Engineer: The target is a single-stranded DNA-binding protein from Bacteroidota: MKIAVEKGQDKAFLPDGRHTVTITHIDEGTSEYKGVPFFAARFENEDGFVNQRFYLSPGGMPIIIALCEAVGIEPKEGQDIDTKQLIGKEVSVEVGDYTYNNPEDGNERTLKQASNFESPVD

The starting nanobody is: DVQLVESGGGLVQAGGSLRLSCAASGFTFKYAVLYWGRQAPGKGREWVSGIADIGGDTAYASSVKGRFTISRDNAKNTLYLQMNNLKPEDTALYYCARFEFRRSSGSFRNYWGQGTQVTVSS

Co-folded model of the target and the binder:
């Protein structure tokens, strides 16, 4: 029996709490208002996903460093760390809700955020 | 060559104050995002405070907020940390650091100085 899979459907958001995930995608950009550079990471496992932006700002830098250390990338003096090196890395993350109103339809939307990065517990 | 040289550390009694300085060279100081970190004996590195290149936005670790003040003097290429109401748990090697993001390659680098010792006695 063949089971049809509907195209375009993404995974569900991870439920709140601690998850072991893999970074599957990295995207890069700048904020439009202040031009603050960031990269965005997709964290996922078989249960779902969460996306998170990492801003290259005073408050964002400790979070980026914590992510690098949690995935086993040790920053060294003057050494480049390519954000694409994060793809494929496992990490333990805390997932929580971020809620907003979708301006297109007025419906409330909830996005999950990732924080408190740690080495995976295996 | 990027150089960051810290000074102003020393031995101080609890409740006292110190002002740390970081003399910088080898890069365009006014465009740099900078931070102070610290490392206590037998512990990992802890981010303390950061300051943006544009607008001078600042951020602080919760353990130092209200007691420490980060500032910069772009004319002197110098980063400062004013530390007030010092506690024994503030004892650490304090280092200044530069966080550089390179959009063309999607990579980042860290540079840090050798540090200046702060010892807070009870």

Analyst: All structures and binding outcomes here are computed predictions, not measurements.

Engineer: Numbering each chain sequentially, what does p.Gly50Thr do in the binder's CDR2?

Analyst: It scores below the starting design, which remains the parent. Gly50 only grazes the target's Pro58, whereas threonine rests against both Pro58 and Met61. The added contact does not explain the decline, though the site may have little room for a side chain.

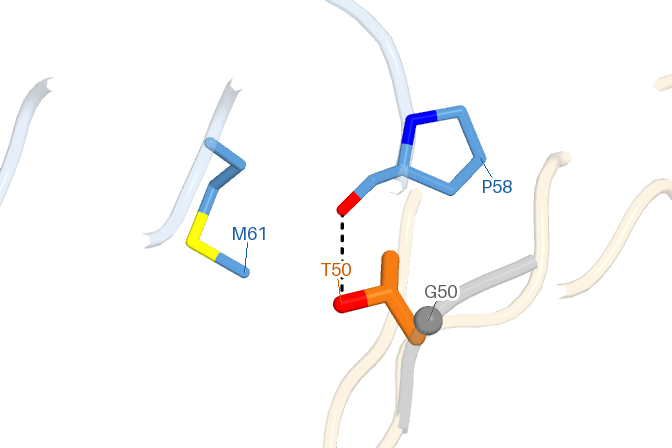
The p.Gly50Thr change, with the old residue in gray, the new side chain in orange, and target Pro58 and Met61 in blue. Throughout, dashed lines are the polar contacts of just the one model drawn; the text goes by what most predictions agree on, which may be fewer bonds.

Engineer: What about p.Arg109His in CDR3?

Analyst: Predicted affinity falls, so the parent stays. Arg109 lies against target Gly78 and Asp80 and forms a salt bridge with the aspartate. The variant cannot be placed reliably, so its contacts are unknown, but a shorter, mostly neutral histidine would probably struggle to keep that bridge.

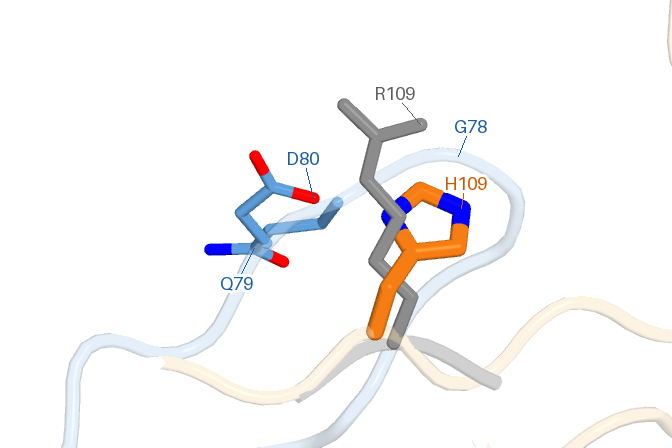
The p.Arg109His change beside target Gly78, Gln79 and Asp80.

Engineer: And p.Val33Leu in CDR1?

Analyst: It outperforms the parent in silico and replaces it. Valine hardly reaches target Pro58 and Met61, while leucine settles against both and against Ser57. Its extra carbon seems to close a gap over this largely nonpolar patch.

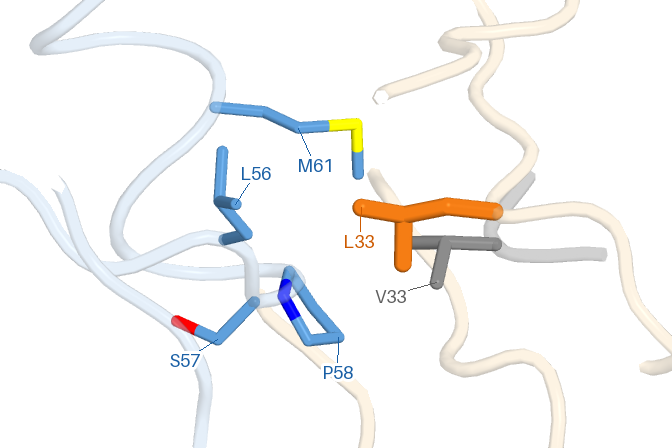
The p.Val33Leu change with target Leu56, Ser57, Pro58 and Met61.

Engineer: How does p.Phe101Trp in CDR3 fare?

Analyst: Predicted affinity rises, and the change is carried forward. Phenylalanine contacts the target's Leu56. Tryptophan keeps that contact and extends to Glu28, Pro37, Phe39 and Thr83, suggesting that its larger ring system covers a surface that phenylalanine cannot span.

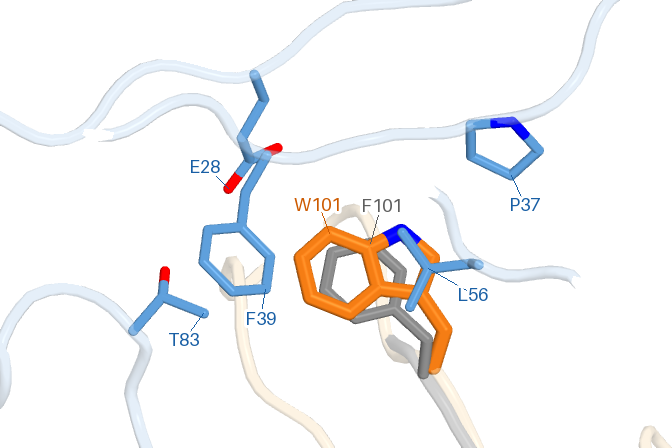
The p.Phe101Trp change among target Glu28, Pro37, Phe39, Leu56 and Thr83.

Engineer: What happens with p.Leu33Val, restoring the original residue?

Analyst: The reversal is predicted to weaken binding, so Leu33 stays. Valine touches target Met61 but gives up the packing against Ser57 and Pro58. Leucine's reach appears useful with either aromatic residue at binder position 101.

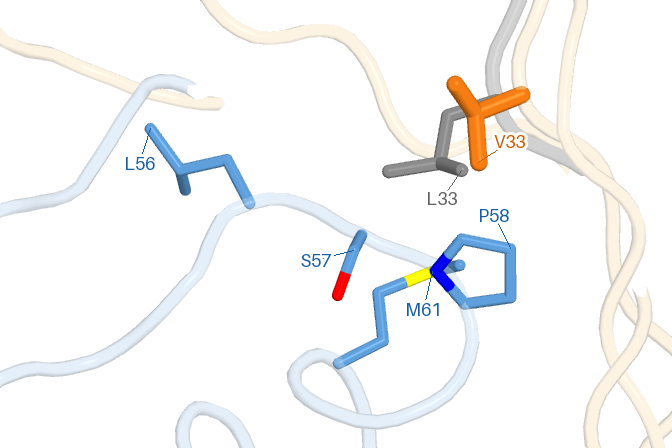
The p.Leu33Val change near target Leu56, Ser57, Pro58 and Met61.

Engineer: What does p.Gly50Glu do in CDR2?

Analyst: It scores far below the parent and is dropped. Glycine skims target Pro58 and Met61; glutamate presses against Pro58, and the surrounding contacts shift. Binder Leu33 loses target Ser57 and Met61, and binder Ala52 loses Pro58. Meanwhile, binder Tyr35 and Trp47 pick up that proline, and binder Arg45 forms a salt bridge with target Glu69. As with threonine, crowding is plausible, here perhaps worsened by a charge beside a nonpolar patch.

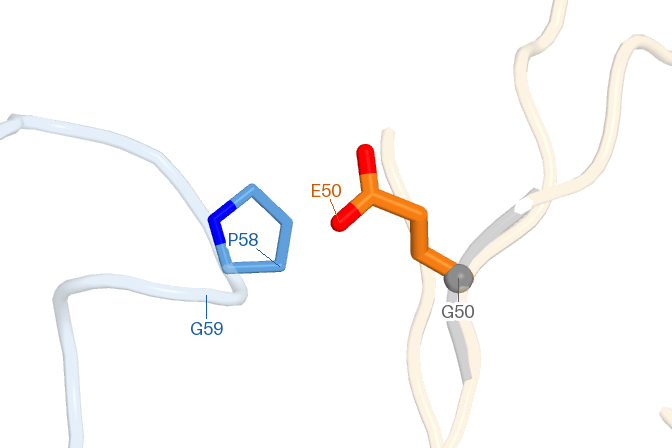
The p.Gly50Glu change near target Pro58 and Gly59, with the old binder overlaid on the new pose.

Engineer: How about p.Arg109Asn/p.Tyr111Phe, both in CDR3?

Analyst: The pair underperforms in silico, leaving the parent in place. Asn109 hydrogen-bonds to target Asp80 but lacks arginine's salt bridge and packing. Phe111 keeps target Glu77 but loses Gly78, and binder Trp112 loses its backbone hydrogen bond to Glu77. The missing charge pair would fit the histidine result, although the two changes cannot be separated here.

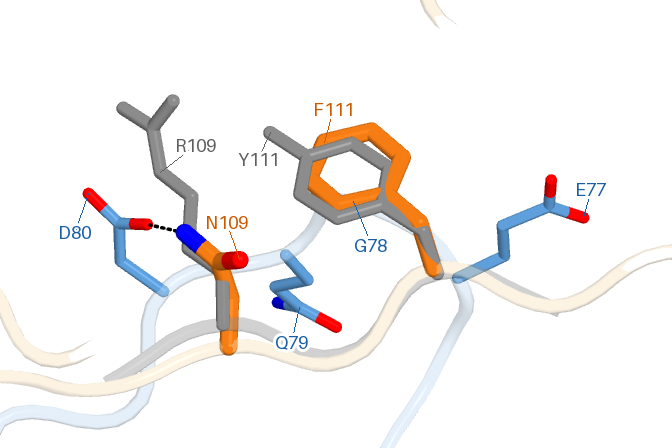
The p.Arg109Asn/p.Tyr111Phe changes along target Glu77, Gly78, Gln79 and Asp80.

Engineer: And p.Trp101Ser?

Analyst: Predicted affinity falls sharply, so tryptophan is retained. Serine just brushes target Leu56 and leaves Glu28, Pro37, Phe39 and Thr83. Binder Arg103 now meets Pro37, but binder Leu33 and Ser107 lose their packing against target Pro58 and Asp80, respectively. A small polar side chain apparently cannot replace the broad ring surface.

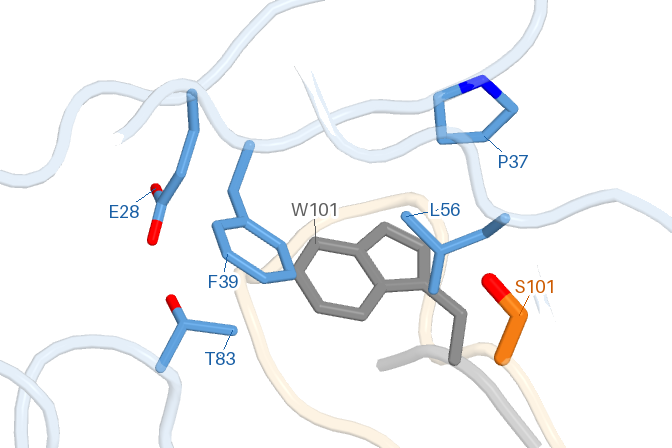
The p.Trp101Ser change facing target Glu28, Pro37, Phe39, Leu56 and Thr83.

Engineer: What comes of p.Arg102His/p.Gly106Arg in CDR3?

Analyst: This variant scores below the parent and is set aside. Arg102's salt bridge with target Asp80 gives way to a marginal histidine contact. Arg106 preserves glycine's backbone hydrogen bonds with target Thr83 and reaches Glu28, which binder Trp101 no longer contacts. The cost could come from the lost bridge, competition with tryptophan, or both.

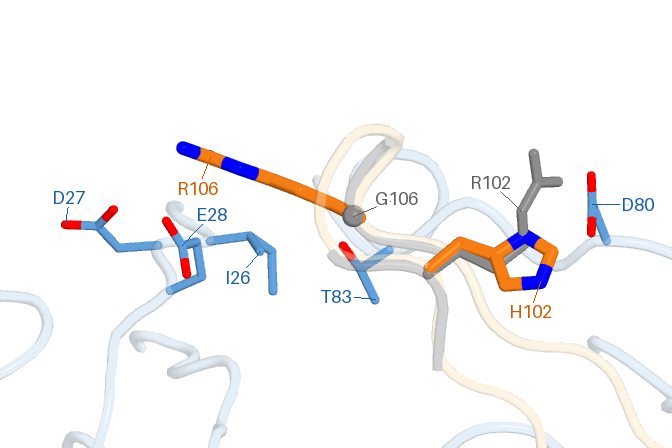
The p.Arg102His/p.Gly106Arg changes with target residues including Glu28, Asp80 and Thr83.

Engineer: And p.Gly106Lys/p.Phe108Tyr, in the same loop?

Analyst: Together they are predicted to weaken binding, and neither is kept. Lys106 maintains the backbone bonds to target Thr83 and, like arginine, takes over Glu28 from binder Trp101. Tyr108 retains phenylalanine's contacts with target Ile64, Cys68 and Ile81 but loses Thr83. Target Glu77 also loses its packing with binder Tyr111 and its hydrogen bond with binder Trp112. A long residue at 106 may crowd tryptophan, or the hydroxyl at 108 may suit its nonpolar surroundings poorly.

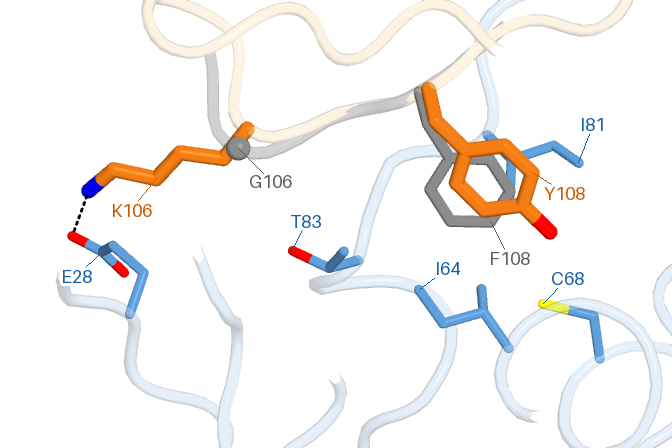
The p.Gly106Lys/p.Phe108Tyr changes beside target Glu28, Ile64, Cys68, Ile81 and Thr83.

Engineer: What is the effect of p.Tyr35Asn in CDR1?

Analyst: It underperforms by a wide margin in silico, so Tyr35 stays. Both side chains contact target Met61, but binder Leu33 now loses that methionine, and binder Trp112 loses target Pro75 and its backbone hydrogen bond to Glu77. The aromatic ring may help seat the wider interface, since the direct contact alone does not explain the drop.

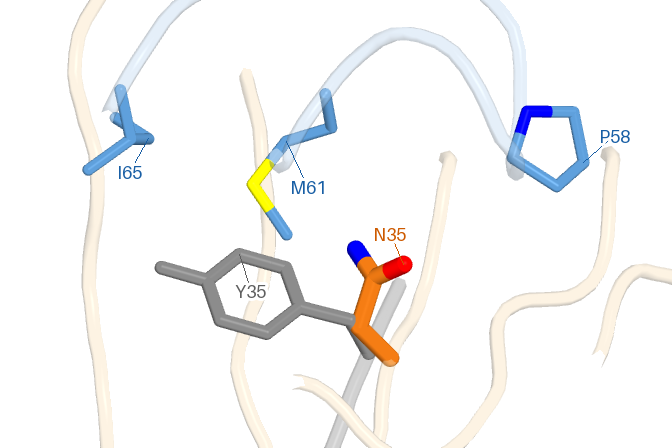
The p.Tyr35Asn change near target Pro58, Met61 and Ile65.

Engineer: How does p.Leu33Phe/p.Arg109His compare?

Analyst: It scores far below the parent and is discarded. In the parent, Leu33 covers target Ser57, Pro58 and Met61, while Arg109 pairs with target Asp80. The variant's modelled arrangement is too uncertain to read contacts from. His109 is already unfavorable alone, so phenylalanine's share is unclear.

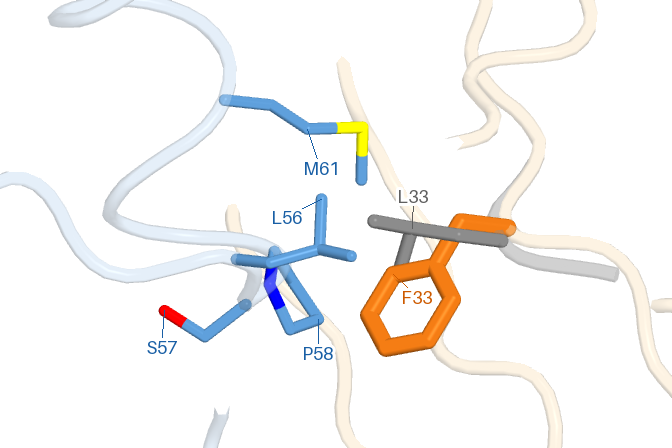
The p.Leu33Phe change with target Leu56, Ser57, Pro58 and Met61.

Engineer: What about p.Phe99Leu/p.Asn110Val in CDR3?

Analyst: The pair is predicted to strengthen binding, and this variant becomes the parent. Leu99 keeps target Leu56 and Met61 but lets go of Ile64, while Val110 retains asparagine's backbone hydrogen bond with target Gly78. Binder Tyr35 gains a hydrogen bond to the target's Ser57 backbone and contact with Pro58, and binder Trp47 reaches target Gly59. Binder Leu33 and Ser107 lose packing against target Met61 and Asp80, respectively. The interface may settle into a better fit, but neither change can be credited alone.

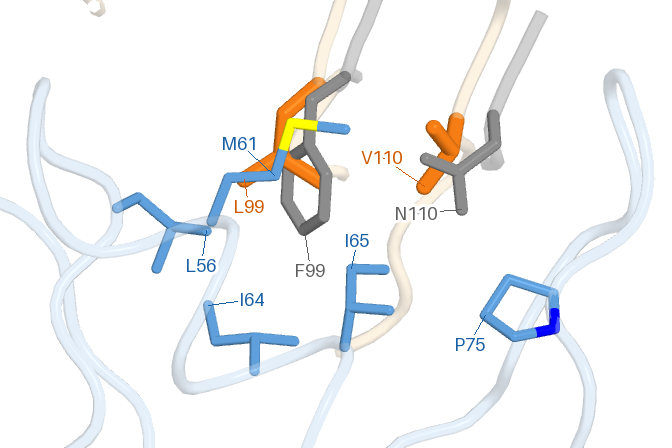
The p.Phe99Leu/p.Asn110Val changes among target Leu56, Met61, Ile64, Ile65 and Pro75.

Engineer: And p.Phe108Leu?

Analyst: Predicted affinity falls steeply, so Phe108 remains. Leucine keeps the backbone bond with target Ile81 and contact with Thr83, but no longer nestles against Ile64 or Ile81. The contacts just gained by binder Tyr35 and Trp47 disappear, while those lost by binder Leu33 and Ser107 return. Leucine probably underfills this hydrophobic site.

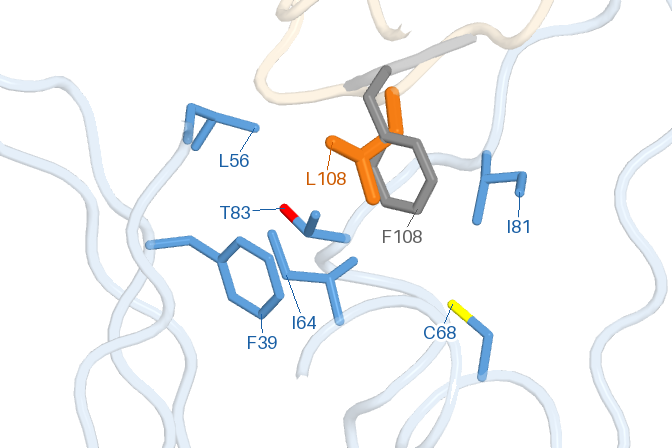
The p.Phe108Leu change with target residues including Ile64, Cys68, Ile81 and Thr83.

Engineer: What does p.Trp101Tyr do?

Analyst: It scores below the parent, which is kept. Tyrosine holds target Pro37 and Leu56 but misses Glu28, Phe39 and Thr83, and binder Ala97 loses target Met61. Taken with phenylalanine and serine, this suggests that the site rewards tryptophan's breadth.

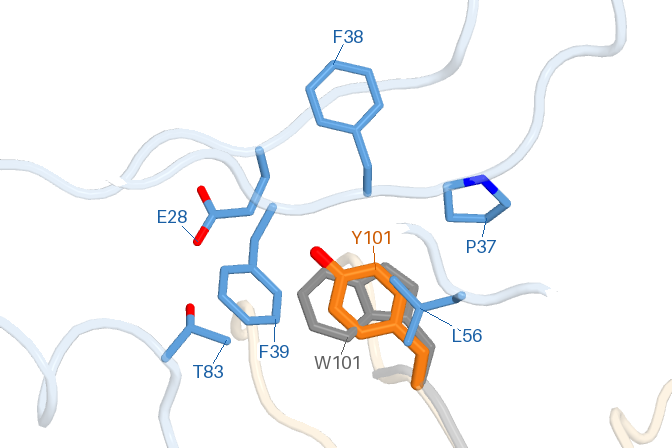
The p.Trp101Tyr change with target residues including Glu28, Pro37, Phe39, Leu56 and Thr83.

Engineer: Which design is best overall?

Analyst: The one carrying p.Val33Leu/p.Phe99Leu/p.Phe101Trp/p.Asn110Val scores far above the start and has a confidently predicted interface: DVQLVESGGGLVQAGGSLRLSCAASGFTFKYALLYWGRQAPGKGREWVSGIADIGGDTAYASSVKGRFTISRDNAKNTLYLQMNNLKPEDTALYYCARLEWRRSSGSFRVYWGQGTQVTVSS

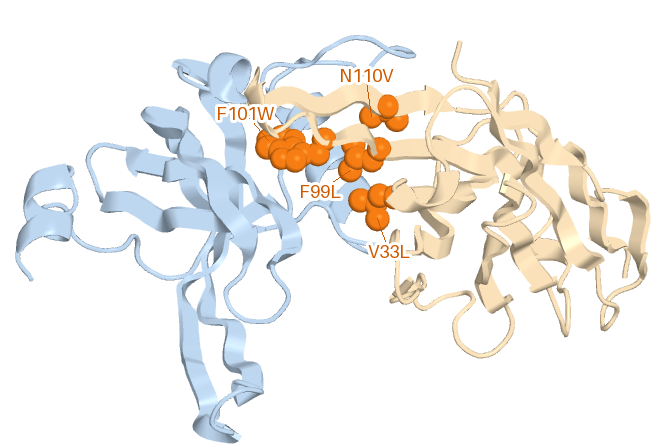
The whole final complex, with the target pale blue, the binder pale orange, and side chains that differ from the start as orange spheres.

Engineer: What does this target want from a binder?

Analyst: The predictions favor large aromatic anchors in CDR3: Trp101 across the target surface around Pro37, Phe39 and Leu56, and Phe108 against target Ile64 and Ile81. Over the target's Ser57, Pro58 and Met61 patch, they favor binder Leu33 and Tyr35, with glycine at binder position 50. Binder Leu99 and Val110 are supported as a pair.

The modelled polar contacts center on the target loop from Glu77 to Thr83. Binder residues 106, 108, 110 and 112 make backbone hydrogen bonds along it, while binder Arg102 and Arg109 complement the negative charge of target Asp80.

The predictions argue against shrinking binder residues 35, 101 or 108, putting threonine or glutamate at 50, or giving up arginine at 109. His102, Tyr108 and long basic residues at 106 also look unfavorable in the binder, though they appear only in paired changes. Added contact is not always rewarded, so each change needs judging by what its neighbors lose as well.